# Substitutions at a nanobody interface with a bacterial reductase domain

The target was a bacterial pyrroline-5-carboxylate reductase catalytic N-terminal domain-containing protein. Its site combined several loops with neighbouring helices, and the binder was a nanobody (VHH) of 123 residues.

Target sequence: MKHKIIIIGTGNVGSALNKGLARAGYEVRAVKKGEIAGDVSWADVIVLAIPFGAVQDVARELKTAADGKIVVDVTNALTPEMQLAMGFTTSGAEELQKALPRAHVVKSFNTVFAQHMSDGLVAGQQLTVFAAGDNETARNVVLELGKAIGFDAIDGGPLQNARQLESLGYFNIQLGYVLGNGTDIGFKLLH

Starting nanobody sequence: DVQLVESGGGLVQPGGSLRLSCVASGFTFSKSIVGWVRQAPGKGLEWVSYISQLNITRYADSVEGRFAISRDNAKNTLYLQMNRLKPEDTAVYYCAKEYDFILGYYDDVDDIAGQGTQVTVSS

A model of the two together, with the target as the first chain:
Amino acid sequence: MKHKIIIIGTGNVGSALNKGLARAGYEVRAVKKGEIAGDVSWADVIVLAIPFGAVQDVARELKTAADGKIVVDVTNALTPEMQLAMGFTTSGAEELQKALPRAHVVKSFNTVFAQHMSDGLVAGQQLTVFAAGDNETARNVVLELGKAIGFDAIDGGPLQNARQLESLGYFNIQLGYVLGNGTDIGFKLLH
Amino acid sequence: DVQLVESGGGLVQPGGSLRLSCVASGFTFSKSIVGWVRQAPGKGLEWVSYISQLNITRYADSVEGRFAISRDNAKNTLYLQMNRLKPEDTAVYYCAKEYDFILGYYDDVDDIAGQGTQVTVSS
Repeated sequence: MKHKIIIIGTGNVGSALNKGLARAGYEVRAVKKGEIAGDVSWADVIVLAIPFGAVQDVARELKTAADGKIVVDVTNALTPEMQLAMGFTTSGAEELQKALPRAHVVKSFNTVFAQHMSDGLVAGQQLTVFAAGDNETARNVVLELGKAIGFDAIDGGPLQNARQLESLGYFNIQLGYVLGNGTDIGFKLLH
Repeated sequence: DVQLVESGGGLVQPGGSLRLSCVASGFTFSKSIVGWVRQAPGKGLEWVSYISQLNITRYADSVEGRFAISRDNAKNTLYLQMNRLKPEDTAVYYCAKEYDFILGYYDDVDDIAGQGTQVTVSS
């Protein structure tokens, strides 16, 4: 039986993940941030495809409705000036876990540009996606979501490794938007 | 408060040109990636172009070769020169300053700080 997924965020990232997961046979609902009433109780997995600056407000809106659920943090933890927001002694995902202490937060997909999230491909080559989280079952569920979309899904270990994943996502953004490589790029772990 | 004020839109015939401006305040413009998105009638937001703090520029395939983005950090102003306009370019154009708009995390125009400027390309 496939998990029921709510995606919070209907921009290009949320739409790409919706498309990839629906094609893989998951039951998916997508809502805008600020319009999430009711649909959270239906879901097993909550995907936060929203701006980083909105994460704490959405966590407050979710409150105990997220208890026992998997919460997937897809955000890039950056300041408005495009710097790492959290430094190296915490992460956006760890702060989200503090805000939702009875949820199972998993950091994933932030290292992939939106146009590659629906199928996990750049120029016909399979991209790698990582999942980091402290609950092993929740982490494995997110790895299966990545695999079902088309990624080479790699276990990223404990949630503390979100610090590394957020830095890697930031570097992807630097490569694509600042350093001139464009967004038809991605990471591939050779293993 | 962050403010982005777009101007320069209007009605133009196919093949014509327009120059859009966006005056920014409330953030460090020279350190930000800034860009243009547009929303055609009945469609979602479409990324158009960006310019990085290092002056690297990129364009959507649909406008490459016809549009030119530039910035003036001394005036906190972003520009979009639009040439050889087509009916398909008809949209409200918005400037934006955050990675998350470029990365596709915004739901709609209500997440963007500006009011936009209407560009209508019609014969």

All structures and effects on binding described here were computed predictions, not measurements. Residues are numbered sequentially along each chain, without an antibody numbering scheme.

In the starting model, binder residues 50 to 58 lay against the end of a target helix bearing Y177 and V178. The binder's long CDR3 loop reached from that helix to the target loops around T10, K32, P51 and N76. Each design was made from the running best, initially the starting nanobody, and compared with it.

## The CDR3 backbone at target N12 and V13

The first design carried G104→N, replacing a glycine that formed backbone-to-backbone hydrogen bonds with target N12 and V13. With this substitution, the complex was predicted to be less stable. The asparagine kept those bonds and added contacts with target N12 and A114, but binder D100 lost its hydrogen bond to the target F52 backbone, and binder Y105 its packing against target V74. Making room for a side chain may have disturbed the rest of the loop, and the glycine was retained.

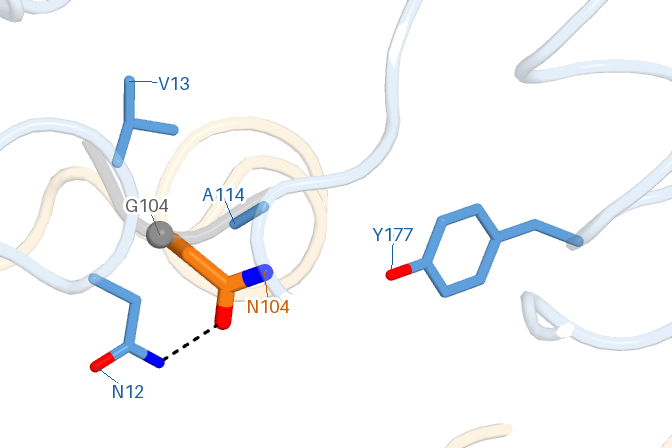
Binder G104→N beside target N12, V13 and A114, with the old residue in gray, the new side chain in orange and target residues in blue. Each close-up shows one of several predicted models, with close polar atoms joined by dashes; the text follows the consensus of the predictions, so the two can differ.

The next design combined R58→Q with G104→R. Binder R58 had rested against target G180 and hydrogen-bonded to its backbone, while G104 paired with target N12 and V13. Together, the substitutions greatly weakened predicted binding and were discarded. The binder could not be placed reliably, so no contacts explained the result. A bulky arginine at the close backbone pairing was a plausible cause, although this design did not separate the two changes.

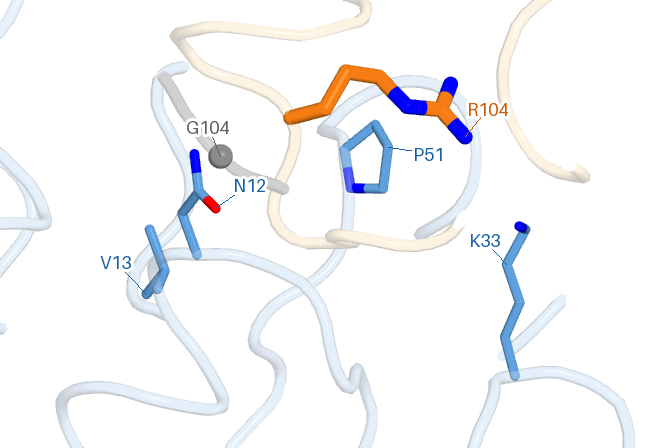
Binder G104→R with target N12, V13, K33 and P51.

## The helix end at target Y177 and V178

Y50→S removed a binder ring that lay against target Y177 and whose hydroxyl could account for a hydrogen bond to the target G176 backbone. Modelled binding under this substitution was essentially preserved. The serine only grazed Y177, while binder S52 and R58 gained packing against target V178 and Y177, respectively. These neighbours perhaps compensated for the missing ring. The starting nanobody remained the running best.

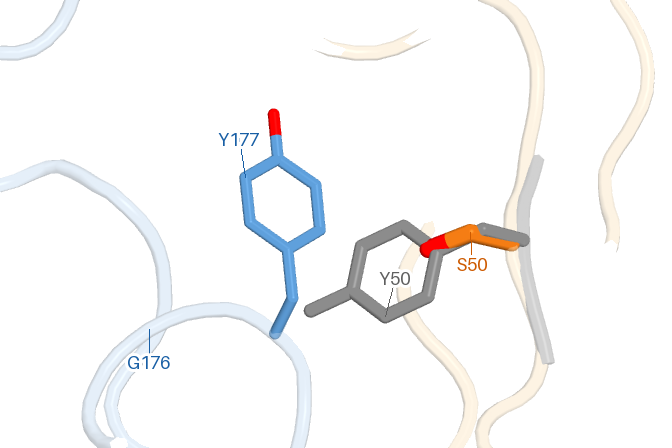
Binder Y50→S beside target G176 and Y177.

S52→L enlarged a binder residue that had made only marginal contact with target Y177 and V178. The computed verdict was improved binding, and this design became the running best. The leucine packed against target Y177. Binder Q53 gained hydrogen bonds to target Q174 and the M82 backbone, and binder R58 gained one to the Y177 backbone, although binder I33, Y50 and L54 lost some packing on the helix. A nonpolar side chain long enough to reach the aromatic ring probably seated its polar neighbours more favorably.

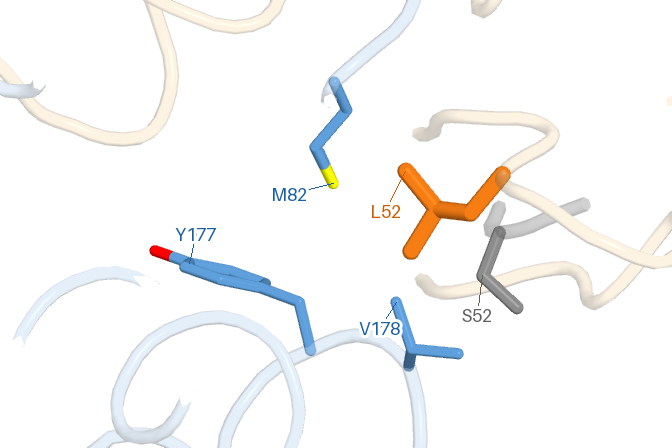
Binder S52→L with target M82, Y177 and V178.

On this background, R58→K replaced an arginine that now hydrogen-bonded to the backbone of target Y177 and V178. Introducing the lysine decreased predicted affinity. It scarcely reached target Y177 and G180, binder Q53 lost its new hydrogen bonds, and binder I56 no longer packed against target V178. Positive charge alone thus seemed insufficient, and the geometry of the hydrogen-bond donors probably mattered more.

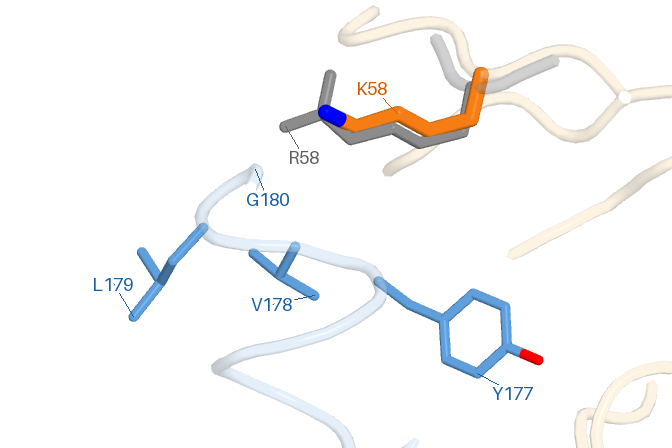
Binder R58→K beside target Y177, V178, L179 and G180.

L52→V and R58→Y were then made together, altering both the leucine on target Y177 and the arginine bonded to the adjacent backbone. With both in the binder, the complex was expected to be far less stable. The valine only brushed target Y177 and V178, while the tyrosine lay against target Y177 and G180 and bonded to the G180 backbone. The binder's Q53 bonds and I56 packing again disappeared. Shorter reach at position 52, altered bonding at 58, or both could have been responsible.

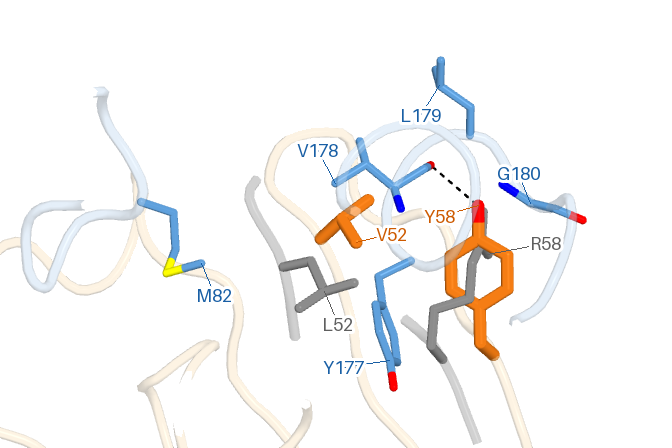
Binder L52→V and R58→Y with target M82, Y177, V178 and G180.

L52→T changed only the leucine that rested on target Y177. This substitution weakened predicted binding. The threonine packed against target V178 instead, and the hydrogen bonds that binder Q53 and R58 had gained with leucine were lost. Like serine and valine, threonine appeared too short to engage Y177 fully, and the running best kept L52.

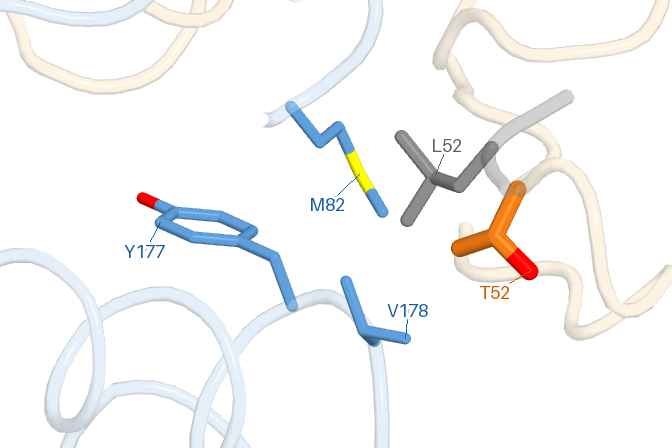
Binder L52→T with target M82, Y177 and V178.

## CDR3 along target Y177, P80 and P51

I102→Y replaced a binder isoleucine that packed against target Y177 and hydrogen-bonded to it through its own backbone. Predicted binding was impaired. The backbone bond survived, but the side-chain packing did not, and the binder's Q53 bonds and I56 contact were also lost. The larger, flat ring presumably fitted this space less well than a branched aliphatic group.

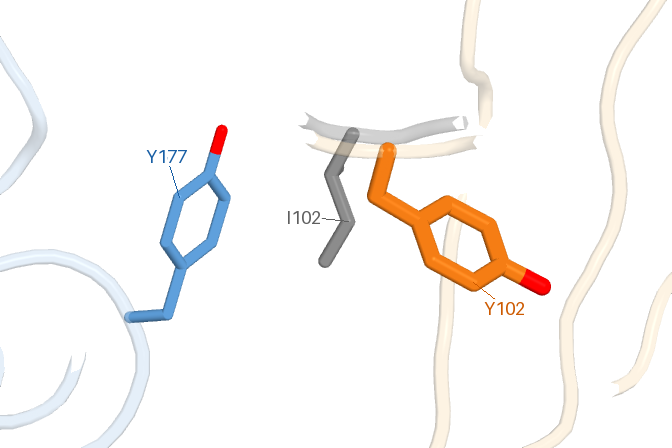
Binder I102→Y beside target Y177.

I102→A instead trimmed the same isoleucine on target Y177 to a methyl side chain. The verdict from the model was worsened binding. Alanine still touched Y177, but its backbone hydrogen bond was gone, as were those from binder Q53 to target M82 and Q174. Isoleucine, which was retained, seemed to have a size that allowed packing and backbone bonding at once.

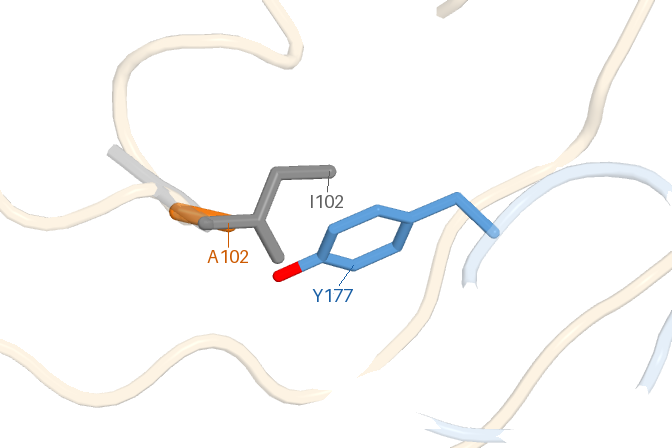
Binder I102→A beside target Y177.

E98→L exchanged a binder glutamate, in only glancing contact with target P80, for a hydrophobic residue. Introducing it sharply decreased computed affinity. The leucine found no consistent partner on the target. Binder T28 and K97 gained contacts with target E81 and P80, respectively, while the binder's Q53 bonds and I56 packing were lost. Direct contacts at position 98 did not explain so large an effect; the glutamate may have helped to shape CDR3.

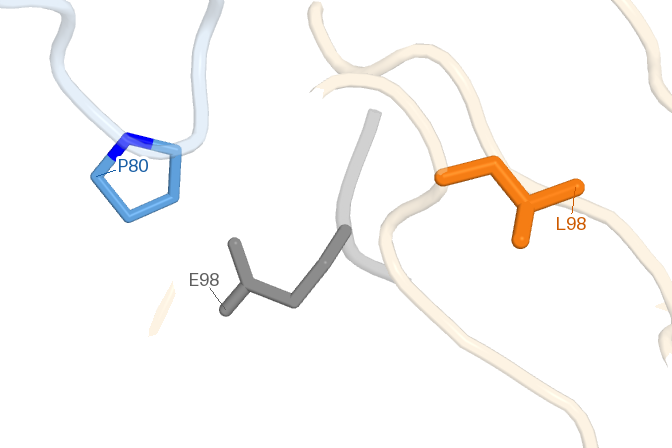
Binder E98→L near target P80.

D100→E lengthened an acidic binder residue that, in the running best, simply packed against target P51. With glutamate, the complex was predicted to be more stable, and the substitution joined S52→L in the running best. E100 kept the P51 contact and hydrogen-bonded to the target F52 backbone, although binder D107 lost packing against target K32. Aspartate had made that backbone bond in the starting model, so the extra methylene probably brought it back within reach.

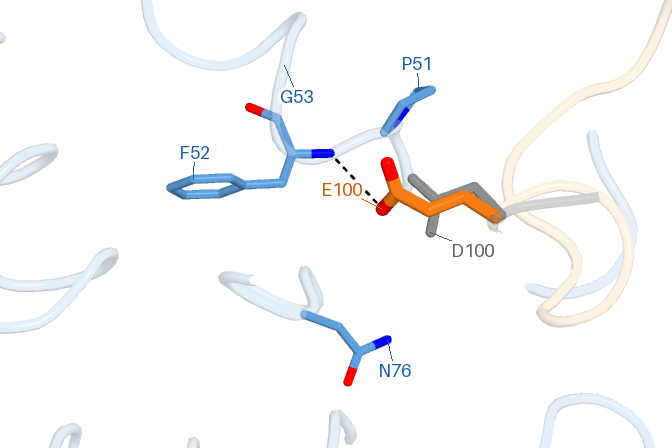
Binder D100→E with target P51, F52, G53 and N76.

## The flanks near target V178 and P51

Another design paired R58→Q with Y106→S. The arginine had bonded to the backbone of target Y177 and V178, and the tyrosine had leaned on target P51. The pair improved predicted binding, and both substitutions were carried forward. Binder Q58 packed against Y177 and kept the bond to its backbone, which neither lysine nor tyrosine had done. Binder S106 barely met target G11 and P51, binder Y105 gained packing against target N76, and binder D108 lost its salt bridge to target K32.

The gain could not be assigned to either substitution alone. The tolerance of glutamine here did suggest that G104→R had driven the earlier loss, although the backgrounds differed.

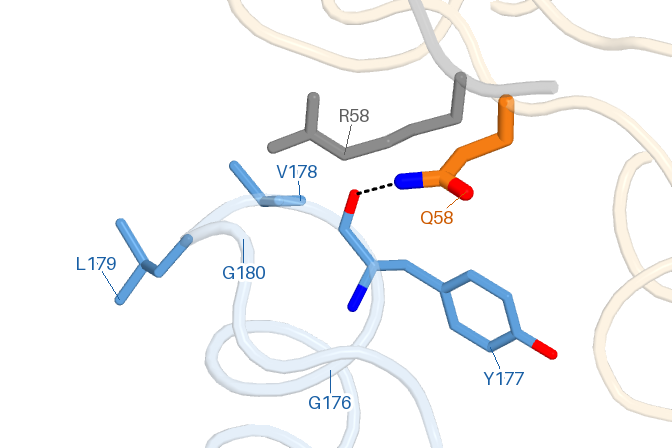
Binder R58→Q beside target residues G176 to G180.

I56→K placed a charge where the binder's isoleucine had packed against target V178. Binding was predicted to be about the same, and the running best kept I56. The lysine also packed against V178, and binder L52 gained contact with target M82. The aliphatic stem of lysine could plausibly stand in for isoleucine here.

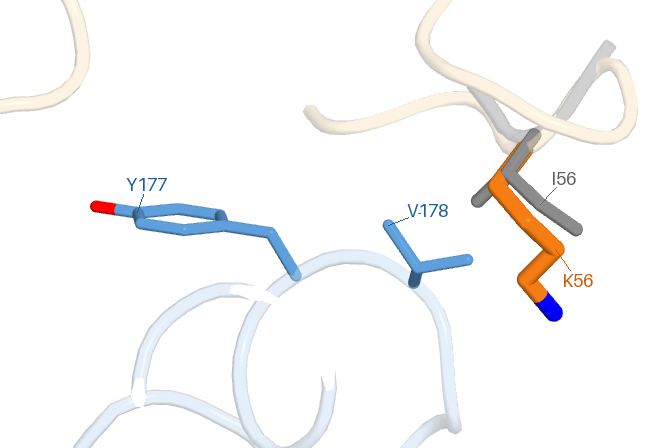
Binder I56→K beside target Y177 and V178.

## The loops at target T10 and K32

D107→Q neutralized and lengthened a binder aspartate that nestled against target T10 and G11, hydrogen-bonded to T10 and the G11 backbone, and formed a salt bridge with target K32. The computed verdict was much worse binding. Glutamine merely skimmed T10 and G11, and contacts from binder I33, Q53 and Y105 to target E81, Y170 and N76, respectively, were lost. A short carboxylate appeared well suited to this cluster of hydrogen-bond donors beside a lysine.

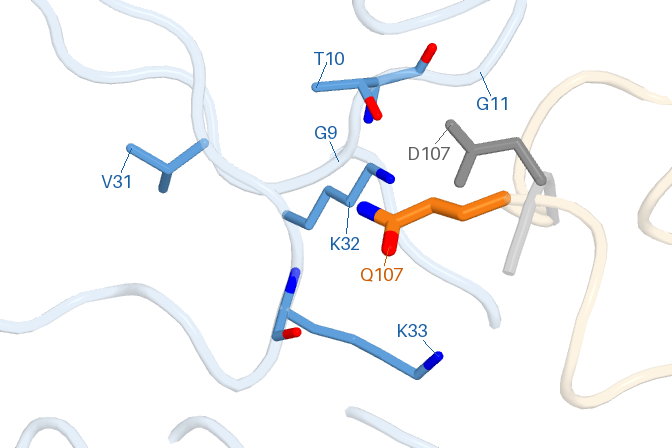
Binder D107→Q with target T10, G11, K32 and K33.

I102→L and D107→Y together changed the isoleucine on target Y177 and the aspartate held by target T10, G11 and K32. Introducing them decreased predicted affinity, and neither was kept. Leucine preserved both the packing and the backbone bond to Y177, whereas tyrosine gave up the aspartate's polar contacts and lay against target K33, I50 and V58. The contacts pointed to position 107 as the likelier cause, but neither substitution was tested alone.

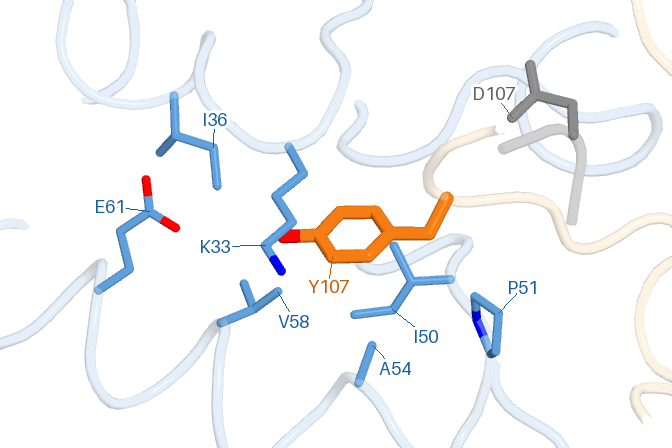
Binder D107→Y with target K33, I50, P51 and V58, the old binder being superimposed on the new pose.

## What the predictions favored

The best design overall carried S52→L, R58→Q, D100→E and Y106→S. It was predicted to bind far better than the starting nanobody, with a confidently modelled interface.

Final nanobody sequence: DVQLVESGGGLVQPGGSLRLSCVASGFTFSKSIVGWVRQAPGKGLEWVSYILQLNITQYADSVEGRFAISRDNAKNTLYLQMNRLKPEDTAVYYCAKEYEFILGYSDDVDDIAGQGTQVTVSS

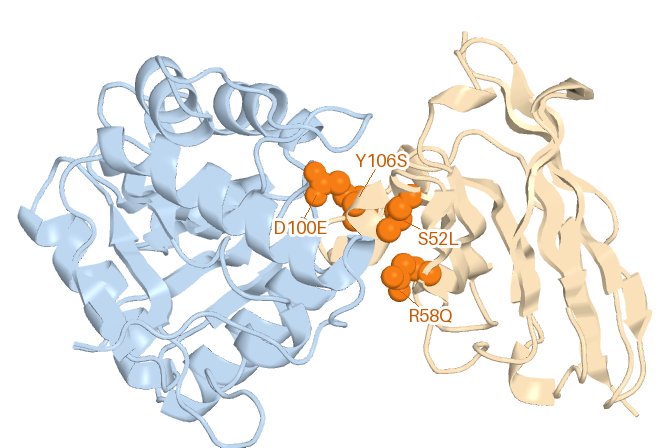
The whole final complex, with the target in pale blue, the binder in pale orange and side chains that differ from the start as orange spheres.

At the helix, the predictions favored a binder that surrounded target Y177 with leucine at 52, a medium-sized aliphatic residue such as isoleucine at 102, and glutamine or arginine at 58 to bond with the target backbone. Hydrogen bonds from binder Q53 to target M82 and Q174 accompanied the better designs. Binder positions 50 and 56 tolerated the replacements tried, and serine at 106 was acceptable alongside Q58.

Along the target loops, the predictions favored binder glutamate at 100 to reach target F52, glycine at 104 for close backbone pairing, and aspartate at 107 for target T10, G11 and K32. Binder Y99, L103 and Y105 supplied further packing, and D108 and D111 formed salt bridges with target K33, although none of these was varied. The predictions argued against short side chains at binder position 52, lysine at 58, very small or aromatic residues at 102, added bulk at 104, and removal of the acid at 107 or at 98, even though the latter hardly touched the target.